The target was adenosine deaminase from Cellulomonas sp. 14-74-6, an enzyme that converts adenosine to inosine; the sequence used may be just one domain of it. The site spanned several helices, a short strand and the loops between them, mixing hydrophobic side chains with exposed backbone.

Target sequence: MLGETAALVRDARIPLEVCPSSNLQTGVAATMADHPVDRLHRLGFEVTISCDNRLVSRTTLSREYALLVETFGWTLDDVRTTVDRAVRAAFVDDDTRERIAGRVDRTWPH

Starting design, a 68-residue minibinder: VDRIIESPNRAILVQKMSSGDSMTIDLDVTRNSDGSYNVTAIMFLVDKDDPSKKIPLQENRRRVPPPQ

Predicted complex (target, then binder):
């Protein structure tokens, strides 16, 4: 159960960006199962998934999500939730954000 | 998240890794006079043998405007 300060930060929707492959390759997490990403996601924090191309990791976003599905059993709903968070957090104008969100919605598997 | 340490303007989320090191998320709230507040989330790894040794992972900040 979250206390008042942690809940306020969660509700502020500050992004918690996670780069699974980068965290494994740098040794930050010995295994993906150790990573707090799933617990943070379940607690409602604004977890987003990305590729960190500034490190030696050579990966795609599909591959990052595959790690999370494989490790934590993330569903398409879990993936969609993080995609929606990323769109909301994107540093773009409102028209661009709305256009991206519309495309995500139109192309999402049923 | 194994442990949450709460105080009035700060919360620390801790996950102990199988290595013994801890992944820590330090959450900070600073309230402004106009009713807005600044939120900072800093993620770092804390060494199991020396808690003063912290490896920064990422930092994010956000200003939350006053309620409408």
């Amino acid at each position: 159960m979250l206390g008042e300060t942690a809940a306020l930060v969660r509700d502020a929707r500050i992004p918690l960006e996670v780069c699974p492959s980068s965290n494994l390759q740098t040794g930050v997490a010995a295994t993906m199962a150790d990573h707090p990403v799933d617990r943070l996601h379940r607690l409602g924090f604004e977890v987003t998934i990305s590729c960190d191309n500034r490190l030696v990791s050579r990966t795609t976003l599909s591959r990052e999500y595959a790690l999370l599905v494989e490790t934590f059993g993330w569903t398409l709903d879990d993936v969609r939730t993080t995609v929606d968070r990323a769109v909301r957090a994107a540093f773009v104008d409102d028209d661009t954000r709305e256009r991206i969100a519309g495309r995500v919605d139109r192309t999402w598997p049923h | 998240v194994d442990r949450i340490i709460e105080s009035p303007n700060r919360a620390i989320l801790v996950q102990k890794m199988s290595s013994g090191d801890s992944m820590t998320i330090d959450l900070d709230v600073t309230r402004n006079s106009d009713g807005s507040y600044n939120v900072t989330a800093i993620m770092f790894l804390v060494d199991k043998d020396d808690p003063s040794k912290k490896i920064p992972l990422q930092e994010n900040r956000r200003r939350v405007p006053p309620p409408q």

None of these binders was made or tested, so all structures and outcomes are predictions. Each step was compared with the reference, the best design up to that point, and its mutations were carried forward only where stated.

## Step 1: Glu6 and Leu13

Binder Glu6, hydrogen-bonded to target Thr5 and Ala6, went to Asp, and Leu13, against target Phe45, to Ala. Predicted binding was greatly impaired. No reliable pose emerged, but losing most of the leucine side chain plausibly cost hydrophobic packing.

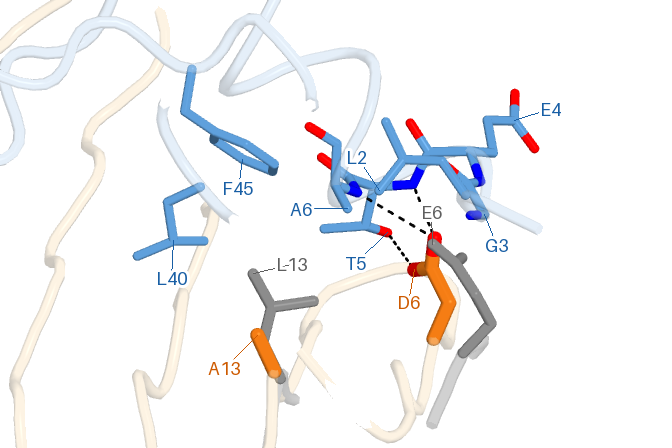
Glu6 to Asp and Leu13 to Ala near target Thr5 and Phe45, with old side chains gray, new ones orange and target residues blue. The close-ups each come from a single predicted structure, whose polar contacts are dashed; some don't hold up in repeat predictions, and the text doesn't count them.

## Step 2: Pro8, Met43 and Arg62

The mutations were Pro8 to Ala, Met43 to Leu and Arg62 to Ser. Pro8 had a backbone hydrogen bond to target Thr5, Met43 lacked a steady partner, and Arg62 bonded to the target's Arg13 backbone while lying on its Ile14. Modelled binding came out weaker than for the reference. The pose was uncertain, though serine probably could not match arginine's reach.

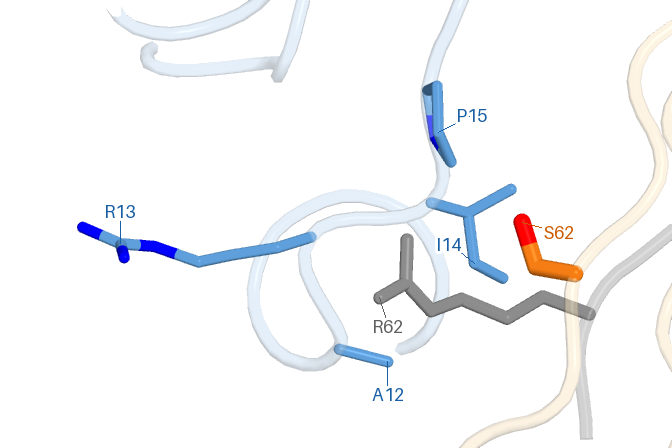
Arg62 to Ser beside target Arg13 and Ile14.

## Step 3: Ile4, Ser7 and Ala11

Ile4, grazing target Met1 and Leu2, went to Tyr; Ser7, backbone-bonded to target Thr5, to Ala; and Ala11, against target Thr5 and Ala6, to Met. The set strongly disfavored predicted binding. Placement was unresolved, and the two larger side chains may have crowded the target's first helix.

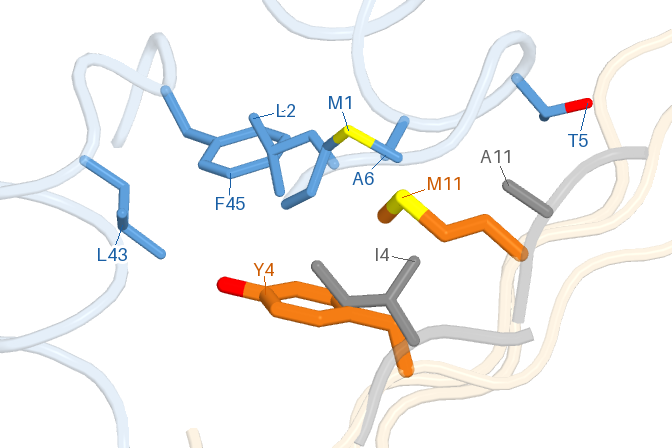
Ala11 to Met and Ile4 to Tyr near target Leu2, Thr5 and Ala6.

## Step 4: Leu13, Gln15 and Arg62

Leu13 to Thr, Gln15 to Val and Arg62 to Ser replaced residues resting on target Phe45, Pro36 and Ile14, respectively. Computed binding was severely impaired, with no dependable pose. All three side chains shrank, which may have thinned the packing in several places.

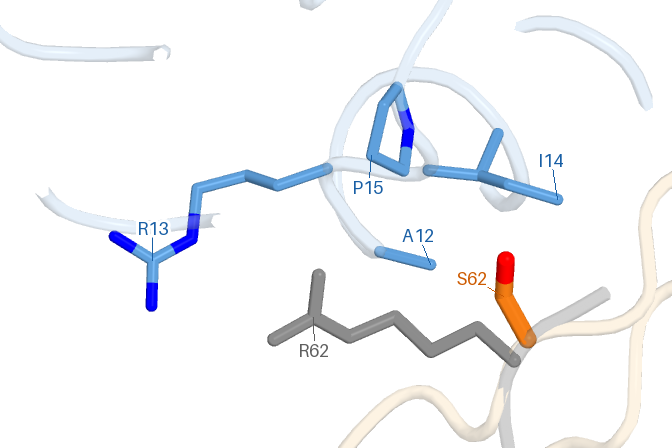
Arg62 to Ser, laid onto the reference pose, near target Arg13 and Ile14.

## Step 5: Arg10 and Met43

Arg10, which only brushed target Thr5, went to Leu, and Met43, without a steady contact, to Ala. Predicted binding came out far weaker than for the reference. The pose was uncertain, and the sparse original contacts did not explain the loss.

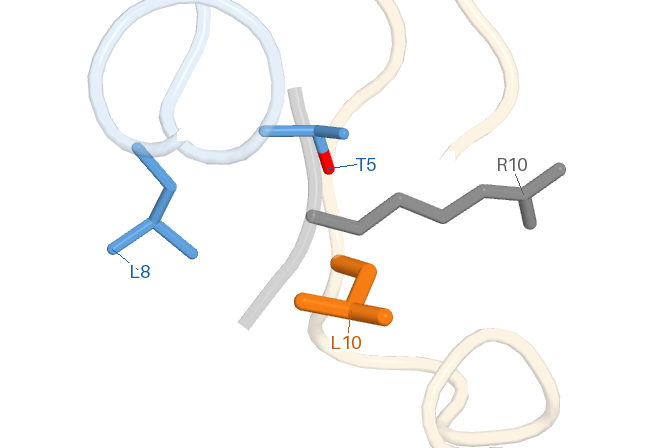
Arg10 to Leu near target Thr5 and Leu8.

## Step 6: Glu6 and Asn60

Glu6 to Ala changed the partner of target Gly3, Thr5 and Ala6. Asn60 to Gln lengthened a residue touching target Ile14 and bonded to the target's Pro15 backbone. The pair disfavored modelled binding and left placement unclear. Alanine's side chain cannot accept hydrogen bonds, a plausible cost, though the longer amide may also have fitted poorly.

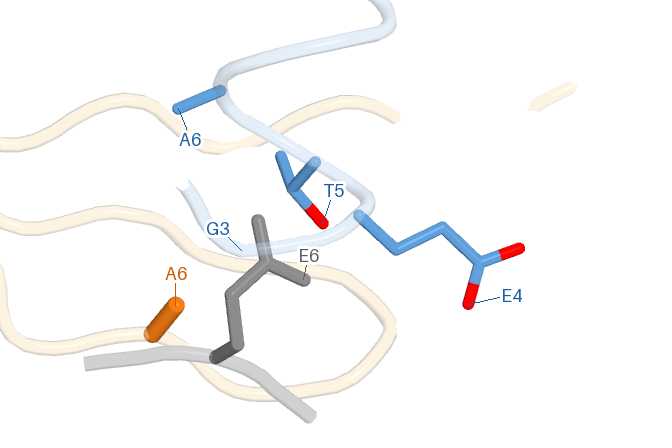
Glu6 to Ala beside target Gly3, Thr5 and Ala6.

## Step 7: Met17 and Leu27

Met17, on target Ala29 and Asp34, went to Glu, and Leu27, among target Ala6, Val9 and Phe45, to Tyr. Predicted binding was greatly impaired, without a trustworthy pose. Repulsion from target Asp34 and crowding of the hydrophobic patch were both possible causes.

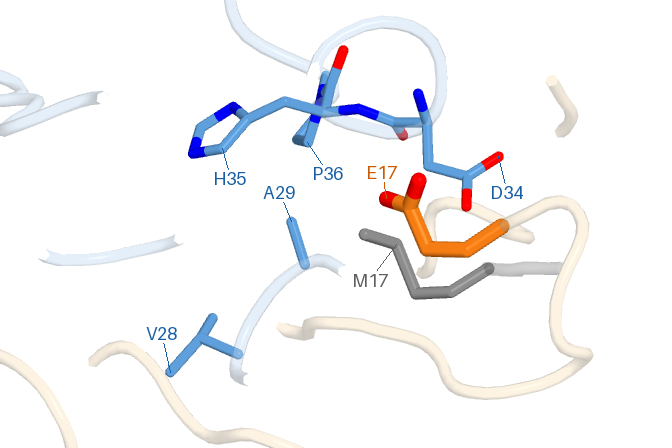
Met17 to Glu, laid onto the reference pose, near target Ala29 and Asp34.

## Step 8: Gln58 and Val64

Gln58, bonded to the backbone of target Glu17, went to Tyr, and Val64, on target Ala12, to Thr. Together they had a roughly neutral influence on predicted binding. Tyr58 bonded to the target's Pro15 backbone and lay against its Leu16 and Glu17, while Thr64 made only glancing contact. Those gains may have offset losses elsewhere, including binder Val39's contact with target Val9.

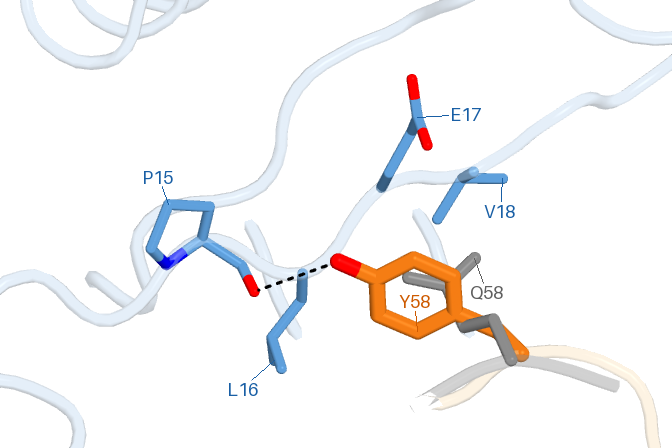
Gln58 to Tyr along target Pro15, Leu16 and Glu17.

## Step 9: Ser18 and Val64

Ser18, bonded to target Asp34 through both backbone and side chain, went to Asn, and Val64, on target Ala12, to Phe. Computed binding came out weaker than for the reference. With the pose unsettled, either a disturbed hydrogen bond or the bulky ring could have been responsible.

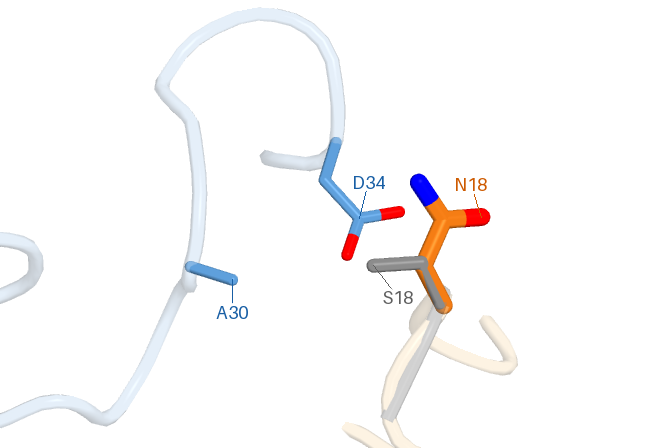
Ser18 to Asn near target Ala30 and Asp34.

## Step 10: Ile25 and Val39

Ile25, against target Leu40, went to Val, and Val39, against target Val9 and Ile14, to Asp. The pair disfavored predicted binding and gave no reliable pose. Burying a carboxylate among hydrophobic side chains is costly, making the aspartate the likelier cause.

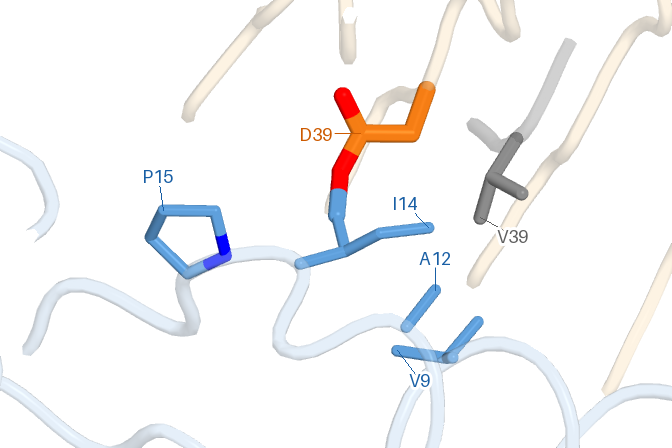
Val39 to Asp near target Val9 and Ile14.

## Step 11: Leu27, Leu57 and Asn60

Leu27, on target Ala6, Val9 and Phe45, went to Ile; Leu57, on target Val28, to Tyr; and Asn60, bonded to target Pro15, to Val. Modelled binding was severely impaired, and the new contacts were unresolved. Valine cannot replace an amide's hydrogen bond, although the other two changes in shape may have mattered as much.

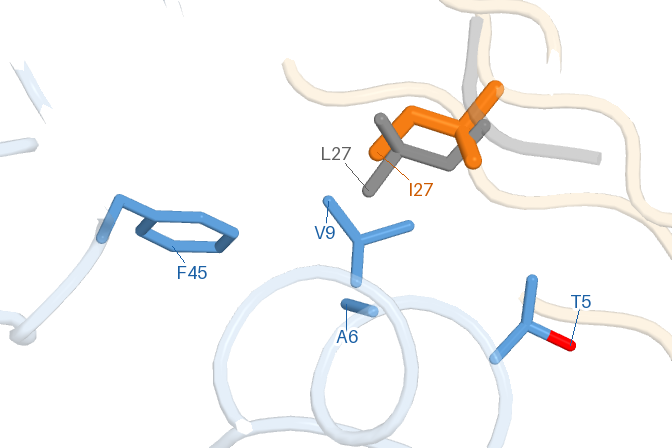
Leu27 to Ile near target Ala6, Val9 and Phe45.

## Step 12: Glu6 and Thr30

Glu6, bonded to target Thr5 and Ala6, went to Asp, and Thr30, with no steady target contact, to Val. Predicted binding came out stronger, and this design became the reference.

Asp6 kept the same contacts, and Val30 still had no steady partner. Binder Asn60 and Arg62 gained packing on target Pro15, while contacts such as binder Leu27's with target Phe45 lapsed. The shorter acid may cap the target helix at less cost in flexibility, and valine suits a strand, but neither mutation was tried alone. In hindsight, Leu13 to Ala became the likelier cause in step 1.

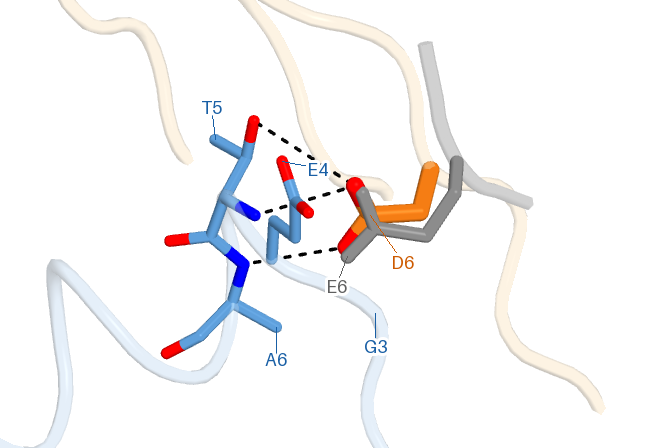
Glu6 to Asp beside target Gly3, Thr5 and Ala6.

## Step 13: Gln15, Leu57 and Asn60

Gln15 to Ile, Leu57 to Phe and Asn60 to Arg replaced partners of target Pro36, Val28 and Pro15, respectively. The set strongly disfavored computed binding, with no clear placement. Arginine may have been too long to keep asparagine's bond to the target backbone, though its effect was not isolated.

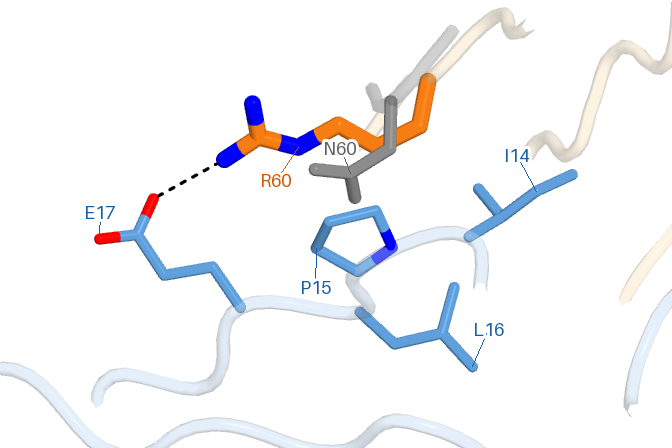
Asn60 to Arg along target Ile14, Pro15 and Glu17.

## Step 14: Asp6, Met17 and Val46

Asp6, bonded to target Thr5 and Ala6, returned to Glu; Met17, on target Ala29 and Asp34, went to Asp; and Val46, without a steady contact, also went to Asp. Predicted binding was greatly impaired. The pose was uncertain, but as in step 7, an acid beside target Asp34 suggested repulsion.

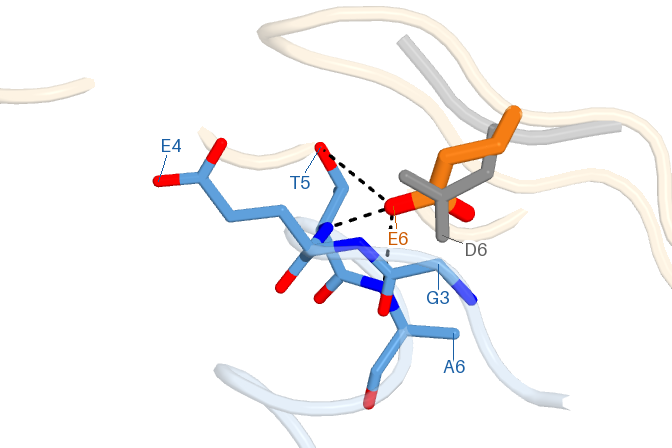
Asp6 to Glu beside target Gly3, Thr5 and Ala6.

## Step 15: Arg10 and Leu13

Arg10, skimming target Thr5, went to Leu, and Leu13, on target Phe45, to Glu. Modelled binding came out far weaker than for the reference, with no dependable pose. A charge in hydrophobic surroundings was a plausible cause, yet Arg10 to Leu had also featured in the large loss of step 5.

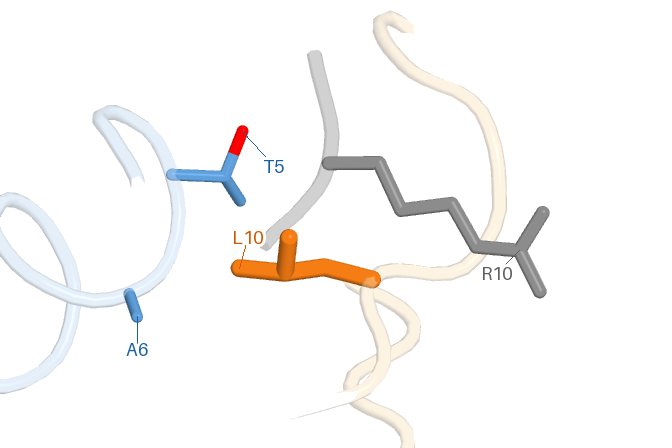
Arg10 to Leu near target Thr5 and Ala6.

## Step 16: Ala11 and Leu13

Ala11, against target Thr5 and Ala6, and Leu13, against target Phe45, both went to Val. The pair strongly disfavored predicted binding and left placement unresolved. Both positions stayed hydrophobic, so size and branching probably mattered.

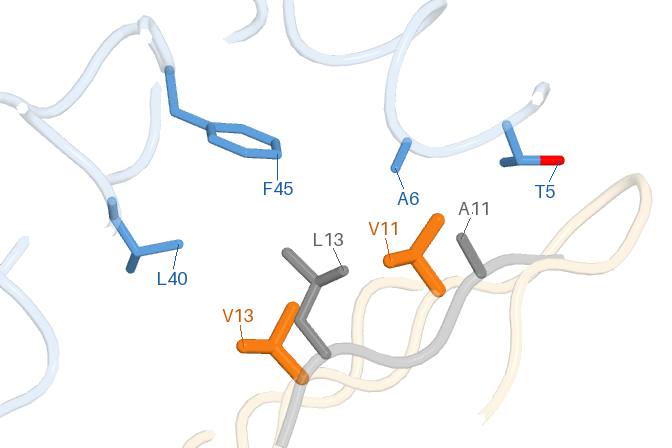
Ala11 to Val and Leu13 to Val near target Thr5, Ala6 and Phe45.

## Step 17: Arg10 and Val29

Arg10, in light contact with target Thr5, went to Lys, and Val29, on target Leu8, to Leu. Computed binding was improved, and both mutations entered the reference.

Lys10 remained peripheral, whereas Leu29 reached target Thr5 as well as Leu8. Binder Met23 and Val64 gained contacts with target Val28 and Ala12, respectively. Fuller packing of leucine against the helix was the likeliest explanation, though the lysine could have contributed.

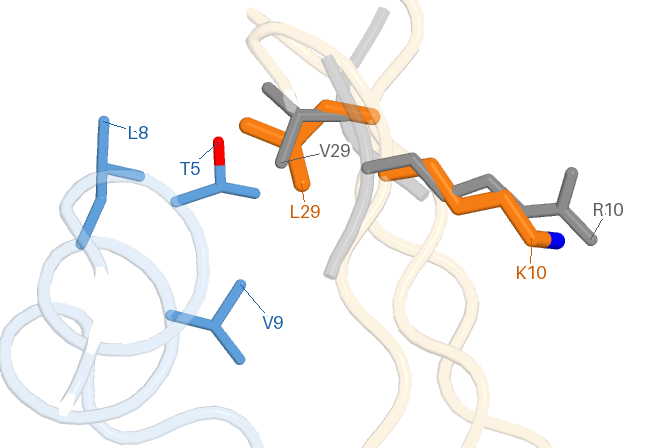
Val29 to Leu and Arg10 to Lys near target Thr5, Leu8 and Val9.

## Step 18: Lys10, Leu45 and Pro56

Lys10, brushing target Thr5, returned to Arg; Leu45, on target Val28, went to Gln; and Pro56, with no steady contact, to Leu. Predicted binding came out stronger than for the reference, and all three were kept.

Gln45 hydrogen-bonded to the backbone of target Val28, while Leu56 and Arg10 only grazed the target. Binder Ile4 gained contact with target Ala6, and binder Leu13 lost its contact with target Phe45. An amide may suit this target loop's backbone, and removing proline may have regularized the binder strand, but the contributions could not be separated.

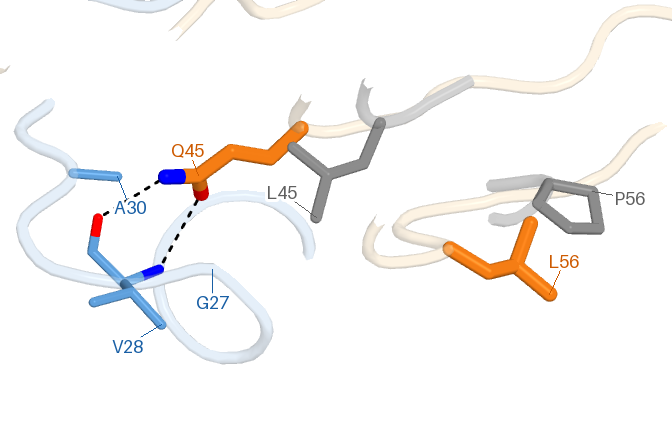
Leu45 to Gln and Pro56 to Leu near target Gly27, Val28 and Ala30.

## The final design

The design from step 18 was the best overall, with predicted binding far better than at the start and a confidently modelled interface. It carried Glu6 to Asp, Val29 to Leu, Thr30 to Val, Leu45 to Gln and Pro56 to Leu.

Final sequence: VDRIIDSPNRAILVQKMSSGDSMTIDLDLVRNSDGSYNVTAIMFQVDKDDPSKKILLQENRRRVPPPQ

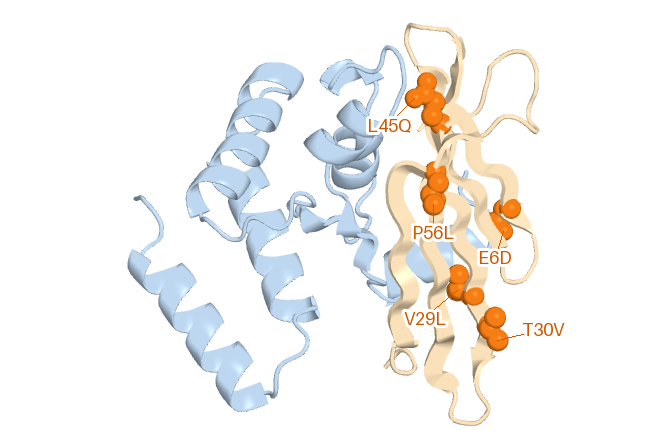
The final complex, with the target pale blue, the binder pale orange and side chains that differ from the start as orange spheres.

## What this target wants

The predictions favored hydrophobic packing bordered by polar groups that reached target backbone. In the final model, binder Leu27, Leu29, Tyr37 and Val39 covered target Leu8, Val9, Ile14 and Leu16, while binder Met23 and Met43 met target His35 and Pro36. The favored polar residues were a short acid at binder position 6 for the start of the target's first helix, serine at 18 for target Asp34, and an amide at 45 for target Val28. Binder Arg62 supplied long reach, and position 58 tolerated Gln or, in one paired change, Tyr.

The predictions also favored keeping binder Ala11 small and retaining Leu13 and Asn60, although neither of those two had a steady target contact in the final model, so their role may be structural. They disfavored acids at binder positions 13, 17 and 39, leucine at 10, aromatic rings at 57 and serine at 62. Because every step combined mutations, each of these preferences remains an inference.